Client: The target is a DUF3077 domain-containing protein from Luteibacter, possibly just one domain of it.

Target sequence: MRNFMNTADQSSEAACVDPSIHDLLNEATEWLQYSRGVTATLSDLVHEADVVDCKQMSMSLDAVAAMTQAALHLVNEAHVRWHVAQSP

Starting nanobody, numbered sequentially along the chain: QWQLVESGGGLVQAGGSLRLSCTASGFILSKFPNGWYRQTAGNEREWVAFIAGSGSTPYADSVKGRFTISRDNAKNTVYLQMNSLKPEDTAVYYCAAIFLGGGGRPGGLRFYWGQGTPVTVSS

In silico complex, binder last:
Amino acid sequence: MRNFMNTADQSSEAACVDPSIHDLLNEATEWLQYSRGVTATLSDLVHEADVVDCKQMSMSLDAVAAMTQAALHLVNEAHVRWHVAQSP
Amino acid sequence: QWQLVESGGGLVQAGGSLRLSCTASGFILSKFPNGWYRQTAGNEREWVAFIAGSGSTPYADSVKGRFTISRDNAKNTVYLQMNSLKPEDTAVYYCAAIFLGGGGRPGGLRFYWGQGTPVTVSS
Repeated sequence: MRNFMNTADQSSEAACVDPSIHDLLNEATEWLQYSRGVTATLSDLVHEADVVDCKQMSMSLDAVAAMTQAALHLVNEAHVRWHVAQSP
Repeated sequence: QWQLVESGGGLVQAGGSLRLSCTASGFILSKFPNGWYRQTAGNEREWVAFIAGSGSTPYADSVKGRFTISRDNAKNTVYLQMNSLKPEDTAVYYCAAIFLGGGGRPGGLRFYWGQGTPVTVSS
């Protein structure tokens, strides 16, 4: 049976389990899921529509770009932290 | 009917602060990604900040460290705290929400945005 230290001491030593990497990837995944959902819906609207509302399309594409950029930033931060954690 | 109403804009000197508010009626903001855009005098539109249902808050590089987005779910309101304001922050600020309809079906996407609240930062 493994014995565990007191939670207060274990929380100060959480570098062995770096939840910030997992949290960053979960956040990035959330923003990518929104980006995918908007893109899929826009594709369907363009396929069905004879006329597209250009203001709505422009705002939607700006949102896709912004959400994708946010996700890329989060993935890059997770990547940086992973490399730091692996440094000898 | 679904509405977003912005408030809190005005005239402020450089280095000052403003807090914008955006209250939704007819739908629950916390169920959708929402946030702020701004449009400058040259009609350039710029994303400012988003907040997800999870609380994740990405910012545009131009405002990171100076602006803070937050949400009060009980008031169905999203805020933008703008500190260390600069003349280039002068714009009309729009609150926006993205409704992704049930199951991702066609026609389930709606962008909602308000009338905007103007912010002028004088040097």

Consultant: Structures and outcomes here are computed rather than measured, with each verdict on binding drawn from a predicted interface.

Client: What does Pro106Trp do in the binder's CDR3?

Consultant: It is predicted to leave binding about the same. Pro106 only grazes target Asp44, while Trp106 makes a backbone hydrogen bond to target Thr41. The large ring finds no steady packing, and the parent sequence keeps proline.

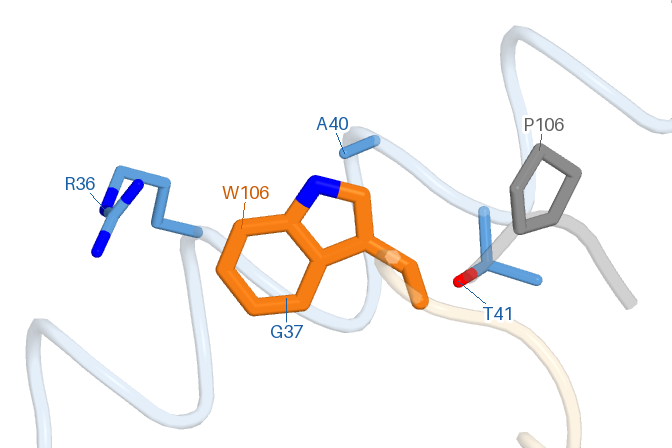
Pro106Trp near target Arg36, Gly37, Ala40 and Thr41, with the old binder overlaid on the new pose, the old side chain gray, the new one orange and target residues blue. These views use one predicted model apiece and draw its polar contacts as dashes; the text goes by what most predictions agree on, which may be fewer bonds.

Client: And Pro33Val, in CDR1?

Consultant: The predicted effect is positive, so Val33 joins the parent sequence. Like proline, it rests against target Trp31 and Tyr34, and binder Ala52 now reaches Tyr34 too. A compact, branched hydrophobic residue may seat the two loops better on these aromatic rings.

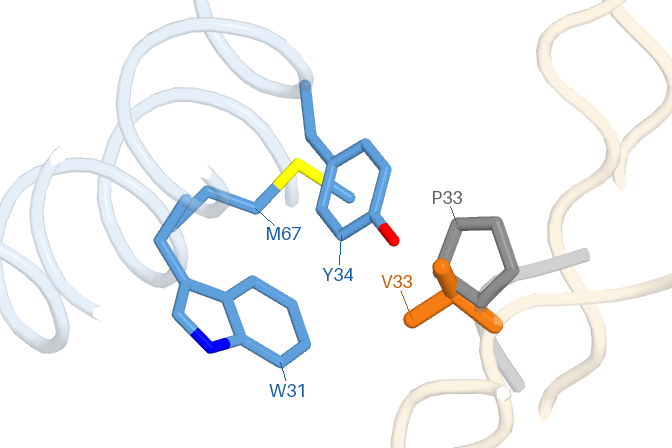
Pro33Val beside target Trp31, Tyr34 and Met67.

Client: How does Ser54Ala/Gly55Ile fare in CDR2?

Consultant: This mutant is predicted to weaken binding and is dropped. Ser54's hydrogen bond to target Glu30 gives way to backbone bonds from both new residues to Glu27, and Ile55 meets target Pro19, Asp23, Leu24, Glu27 and Leu74. However, the binder shifts and its Ser56 loses a bond to Glu27. The added packing may not repay that disruption, though neither edit can be blamed alone.

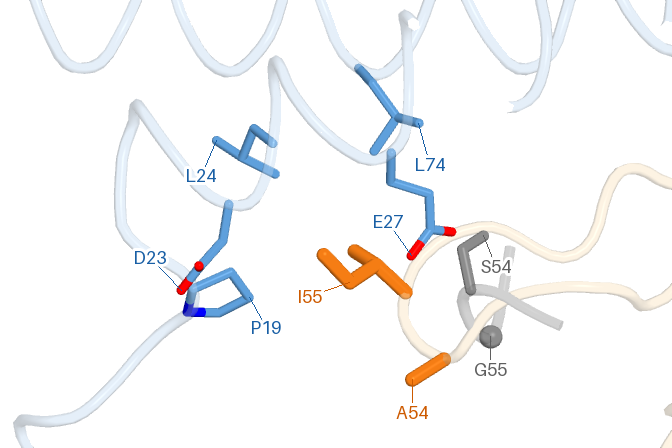
Ser54Ala/Gly55Ile near target Pro19, Asp23, Leu24, Glu27 and Leu74, with the old binder overlaid on the new pose.

Client: What about Ala52Ile, in the same loop?

Consultant: The predicted effect is strongly negative. Alanine's methyl group fits against target Trp31 and Tyr34, whereas with isoleucine the binder cannot be placed reliably. The space is probably too tight for a branched side chain, and Ala52 stays.

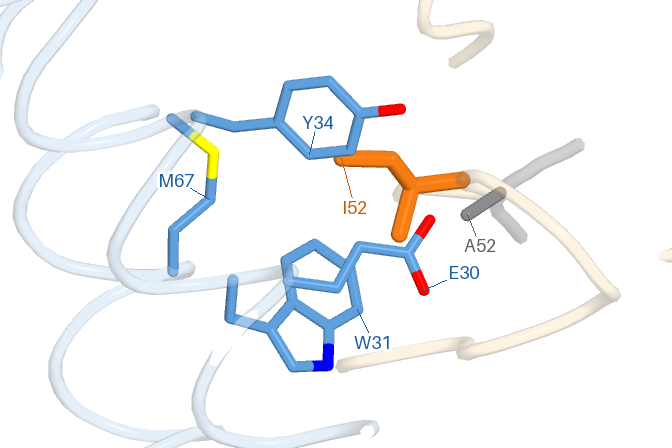
Ala52Ile with target Glu30, Trp31, Tyr34 and Met67.

Client: Back in CDR1, what happens with Val33Leu?

Consultant: It is predicted to weaken binding greatly, so valine remains. Val33 sits on target Trp31 and Tyr34, but the leucine mutant has no dependable binding arrangement. Leucine is also hydrophobic, which suggests that its longer reach or different shape is the problem.

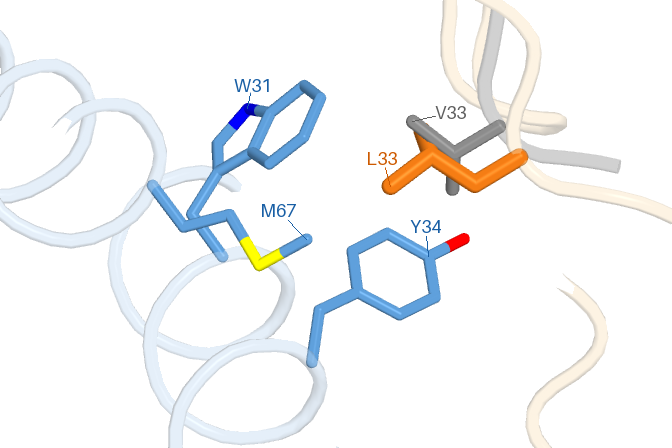
Val33Leu beside target Trp31, Tyr34 and Met67.

Client: And Gly107Ala, in CDR3?

Consultant: This edit is predicted to strengthen binding and is carried forward. Glycine brushes target Leu45, while alanine has no steady partner. The changes lie in the binder's framework: Tyr37 gains packing with target Met59, Trp47 trades target Gln69 for Asp62 and Ala63, and Asp61 loses its hydrogen bond to target His73. Alanine may help indirectly by restricting the loop's flexibility.

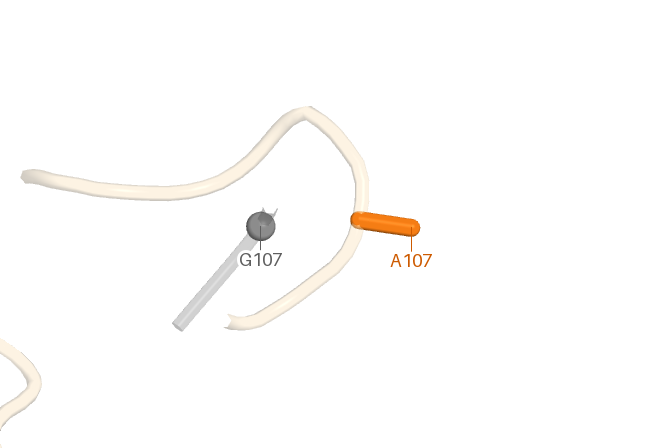
Gly107Ala, with no target residue near enough to draw.

Client: What does Ala52Leu do in CDR2?

Consultant: Predicted binding weakens sharply, and alanine is retained. Its fit against target Trp31 and Tyr34 is replaced by an uncertain placement of the whole binder. Leucine branches farther from the backbone than isoleucine, so their shared bulk looks the likelier obstacle.

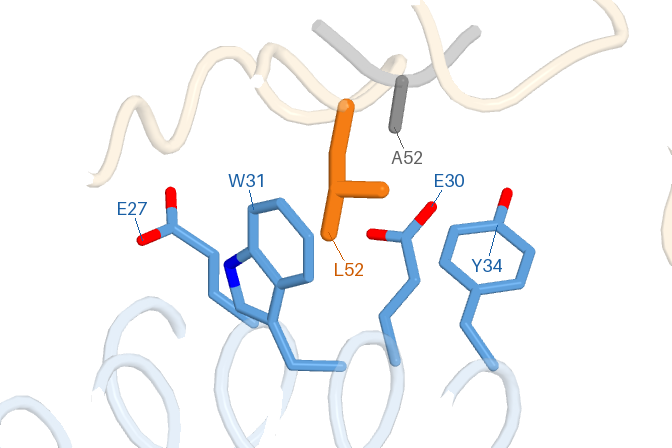
Ala52Leu among target Glu27, Glu30, Trp31 and Tyr34.

Client: How about Phe111Trp, in CDR3?

Consultant: The predicted effect is negative. Phe111 lies against target Ser60 and Ala63. Tryptophan keeps both, adds Met59 and hydrogen-bonds to Ser60, but binder Tyr37 loses its packing with Met59, and Trp47 with Asp62 and Ala63. The larger ring may gain contacts at the framework's expense, so the parent sequence is unchanged.

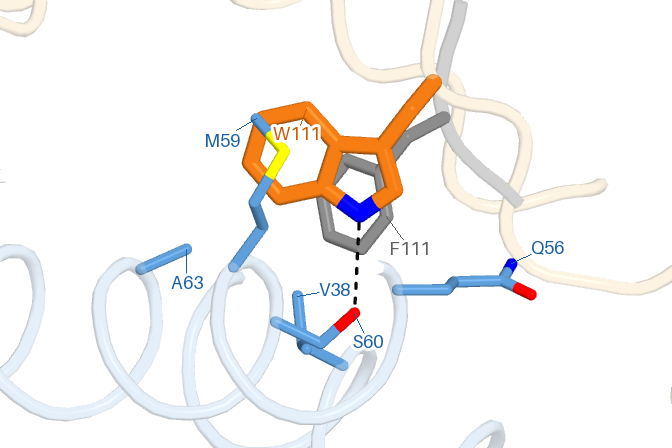
Phe111Trp with target Val38, Gln56, Met59, Ser60 and Ala63.

Client: What comes of Ala52Phe/Ser56Leu in CDR2?

Consultant: The pair is predicted to weaken binding severely and is discarded. In the parent sequence, Ala52 meets target Trp31 and Tyr34, while Ser56 hydrogen-bonds to target Glu27 and Trp31. The mutant yields no trustworthy pose. Crowding at 52, loss of the hydroxyl at 56, or both could be responsible.

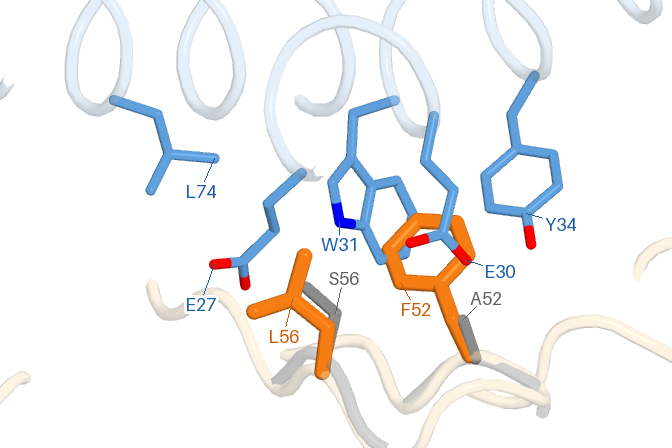
Ala52Phe/Ser56Leu overlaid on the earlier design's pose, near target Glu27, Glu30, Trp31, Tyr34 and Leu74.

Client: And Phe111Tyr?

Consultant: Binding is predicted to weaken, so Phe111 stays. Tyrosine keeps target Ser60 but exchanges Ala63 for Met59. Binder Arg45 loses its hydrogen bond to target Ser58, and binder Tyr37 and Trp47 again lose packing. Even an added hydroxyl seems to disturb this ring's fit beside the framework.

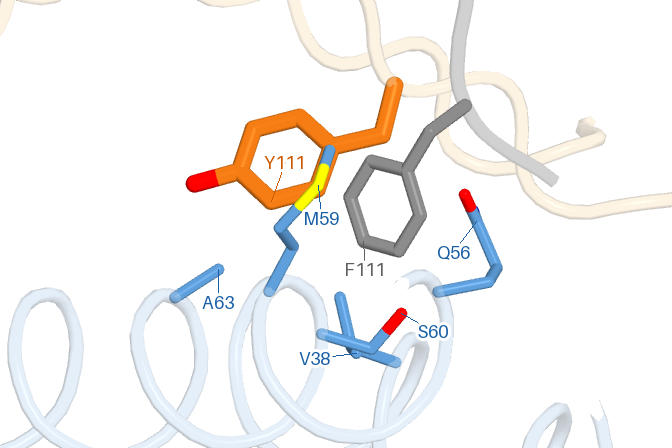
Phe111Tyr with target Val38, Gln56, Met59, Ser60 and Ala63.

Client: What about the neighbouring edit, Arg110Gln?

Consultant: The predicted effect is roughly neutral. Neither residue holds a lasting contact with the target, so this positive charge appears to matter little at the interface. The parent sequence keeps arginine.

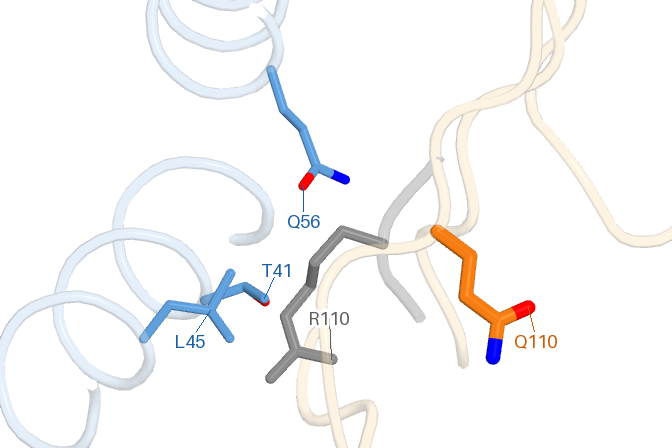
Arg110Gln with target Thr41, Leu45 and Gln56.

Client: How does Gly108Tyr/Leu109Ala do, also in CDR3?

Consultant: It is predicted to strengthen binding, and both edits enter the parent sequence. Neither old residue has a steady target contact by this stage. Tyr108 now skims target Gly37 and Thr41, while Ala109 nestles against Val38 and forms a backbone hydrogen bond to Thr41. Binder Phe111 also reaches Val38, and framework Tyr37 and Trp47 gain contacts with target Asp62 and Met59, respectively. A smaller residue at 109 may let the loop approach the helix, but the edits' contributions cannot be separated.

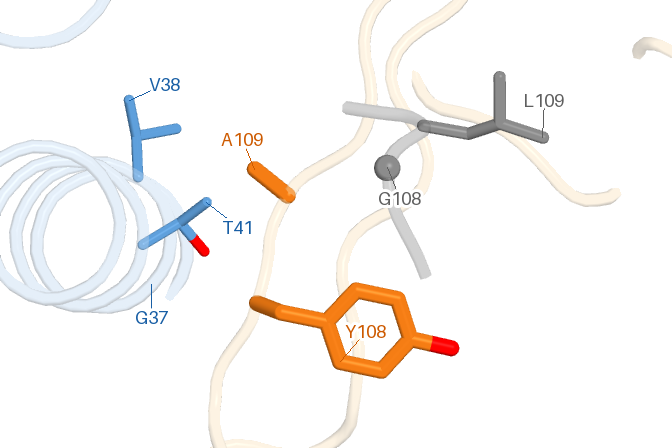
Gly108Tyr/Leu109Ala near target Gly37, Val38 and Thr41, with the old binder overlaid on the new pose.

Client: What happens with Ser56Met/Ala109Thr, spanning CDR2 and CDR3?

Consultant: A large negative effect is predicted, and neither edit is kept. Ser56 bonds to target Glu27 and Trp31, and Ala109 fits against target Val38 and bonds to Thr41, but the mutant cannot be positioned with confidence. Methionine removes a hydroxyl and threonine adds a branch, so either might spoil a close fit.

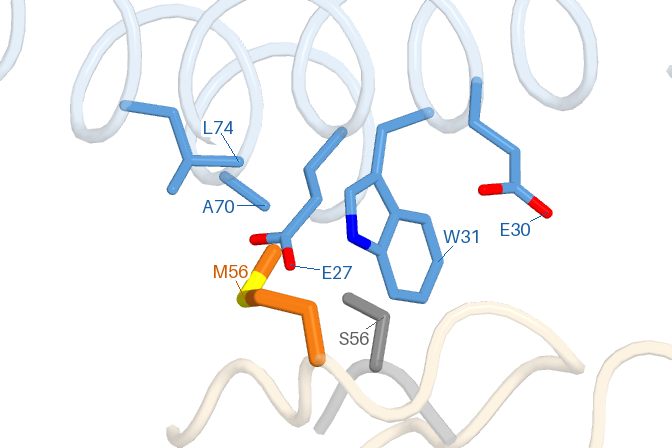
Ser56Met with target Glu27, Glu30, Trp31, Ala70 and Leu74.

Client: And Pro58Tyr/Phe111Ala, in those same loops?

Consultant: This mutant is predicted to weaken binding greatly and is set aside. Tyr58 keeps proline's partners, target Trp31 and Ala70, and adds Ala66. Ala111 gives up target Val38, Ser60 and Ala63 for a faint touch on Gln56. The binder shifts, and its Trp47 and Ala52 lose packing. Removing the phenyl ring is a plausible cost, though Tyr58 may contribute.

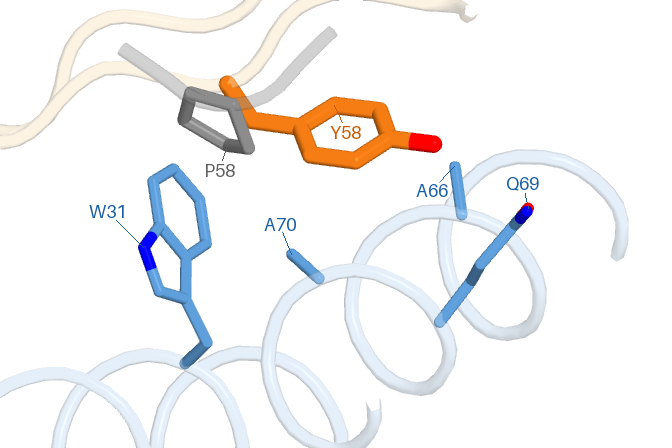
Pro58Tyr beside target Trp31, Ala66, Gln69 and Ala70.

Client: What does Ser56Phe do by itself?

Consultant: Its predicted effect is strongly negative, so serine remains. Phenylalanine lies against target Glu27 and Leu74, but forfeits serine's hydrogen bonds to Glu27 and Trp31 and its packing with Trp31. A new bond from binder Ser54 to Glu27 does not make up the difference. This site appears to want a small polar side chain.

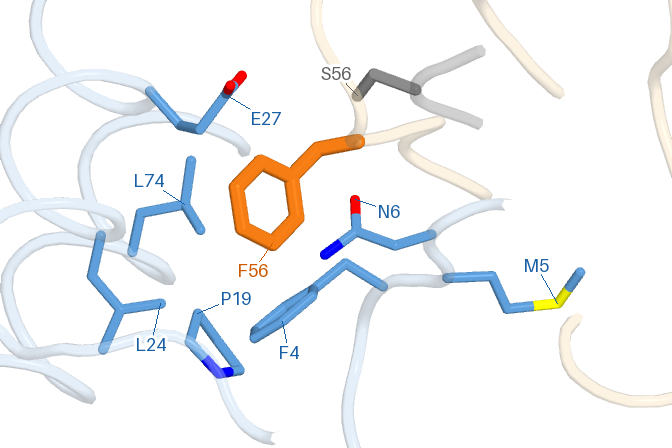
Ser56Phe with target residues including Pro19, Leu24, Glu27 and Leu74.

Client: How about Ile98Gly, in CDR3?

Consultant: It is predicted to weaken binding and is not adopted. Isoleucine only just reaches target Met67, and glycine has no stable contact. Binder Trp47 loses target Ala66, while binder Ala109 swaps its backbone bond to Thr41 for packing. Ile98 may support the loop's shape from within.

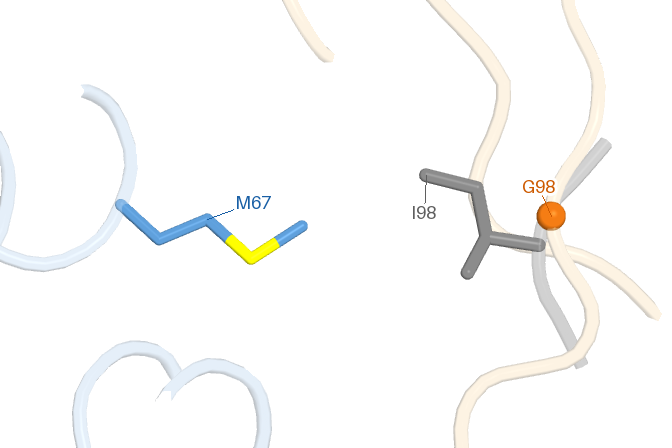
Ile98Gly near target Met67.

Client: And Ala107Val?

Consultant: Predicted binding becomes much weaker, so Ala107 stays. In the current parent sequence it lightly touches target Gly37, Ala40 and Thr41. Valine has no steady partner, and binder Ala109 loses its backbone bond to Thr41. Branching may distort the loop, although the contacts hardly explain so large an effect.

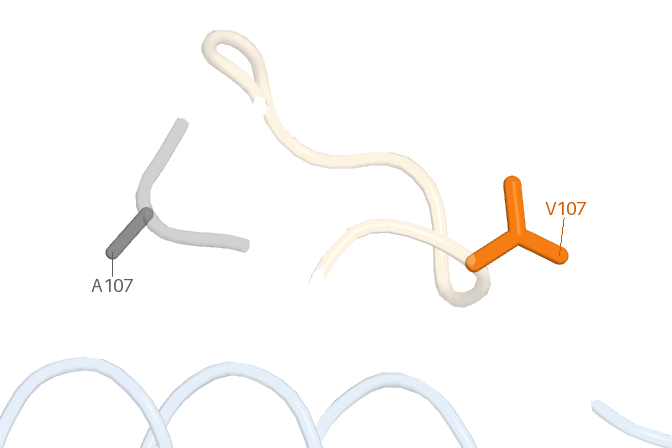
Ala107Val, with the old binder overlaid on the new pose and no target residue near enough to draw.

Client: What about Pro58Val, in CDR2?

Consultant: The predicted effect is negative, and proline is kept. Valine retains target Trp31 and Ala70 and adds Ala66 and Gln69. Yet the binder moves, and despite new contacts elsewhere, its Tyr37 and Arg45 lose their hydrogen bonds to target Asp62 and Ser58, respectively. Proline's rigid ring may help hold the overall orientation.

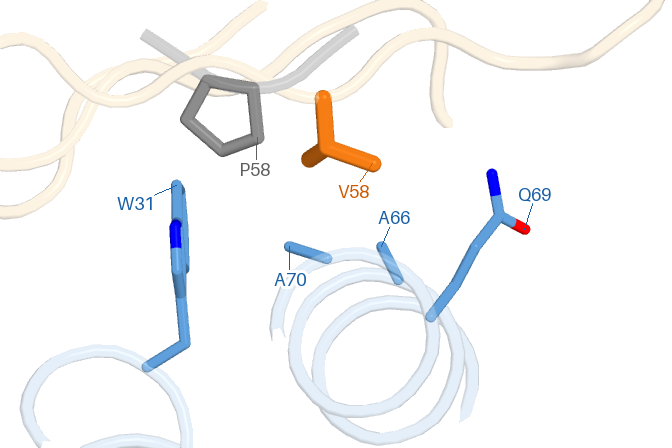
Pro58Val beside target Trp31, Ala66, Gln69 and Ala70.

Client: How does Ala52Met/Ala107Lys fare?

Consultant: It is predicted to weaken binding sharply, leaving the parent sequence as it is. Met52 adds target Glu30 to alanine's partners, Trp31 and Tyr34. Lys107 grazes target Thr41 and Asp44 where alanine skims Gly37, Ala40 and Thr41, and binder Trp47 loses target Ala66. Excess bulk at either position would fit the single edits.

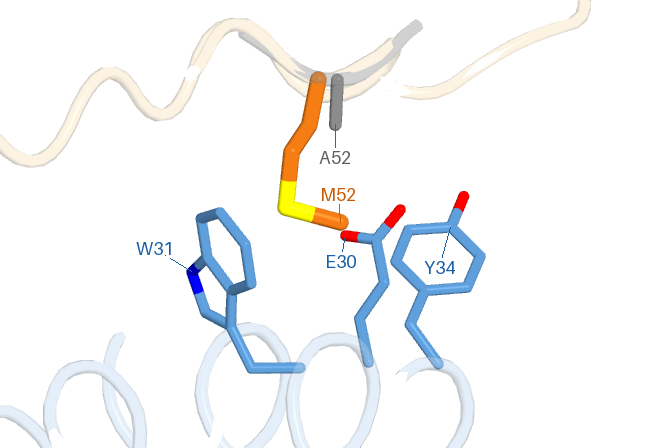
Ala52Met with target Glu30, Trp31 and Tyr34.

Client: Which design comes out best overall?

Consultant: The one carrying Pro33Val/Gly107Ala/Gly108Tyr/Leu109Ala. It is predicted to bind far more strongly than the starting nanobody, with moderate confidence in the modelled interface.

Final sequence: QWQLVESGGGLVQAGGSLRLSCTASGFILSKFVNGWYRQTAGNEREWVAFIAGSGSTPYADSVKGRFTISRDNAKNTVYLQMNSLKPEDTAVYYCAAIFLGGGGRPAYARFYWGQGTPVTVSS

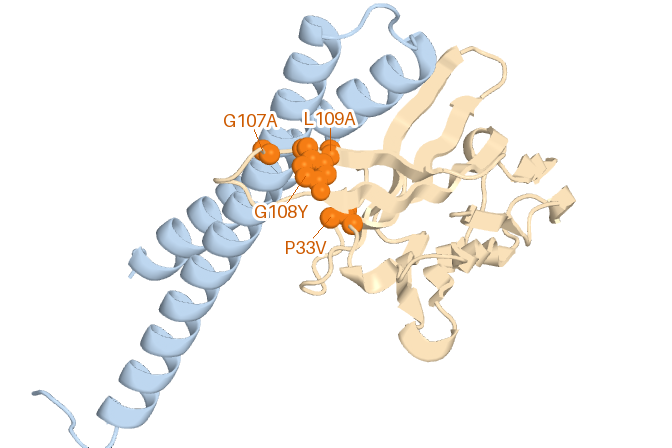
The whole final complex, with the target pale blue, the binder pale orange and side chains that differ from the start as orange spheres.

Client: So what does this target want from a binder?

Consultant: The predictions favor compact side chains against target Trp31 and Tyr34: valine at binder position 33 and alanine at 52, supported by Phe50, Pro58 and Leu100. Nearby they favor small hydrogen-bonding residues, especially binder Ser56 facing target Glu27 and Trp31, with Ser54 reaching Glu30.

In CDR3 they favor alanine at 107, the Tyr108 and Ala109 pair near target Val38 and Thr41, and phenylalanine at 111 against target Val38, Ser60 and Ala63, with Ile98 retained. The binder's framework residues Tyr37, Arg45, Trp47 and Trp113 supply aromatic packing and polar bonds along target Gln56 to Ala66, including a salt bridge from Arg45 to Asp62, though no edit tests them directly.

The predictions argue against enlarging binder Val33, Ala52 or Ala107, putting a bulky hydrophobic residue at 56, or replacing Pro58 or Phe111. They favor preserving the close fit of loops and framework over adding contacts at any one residue.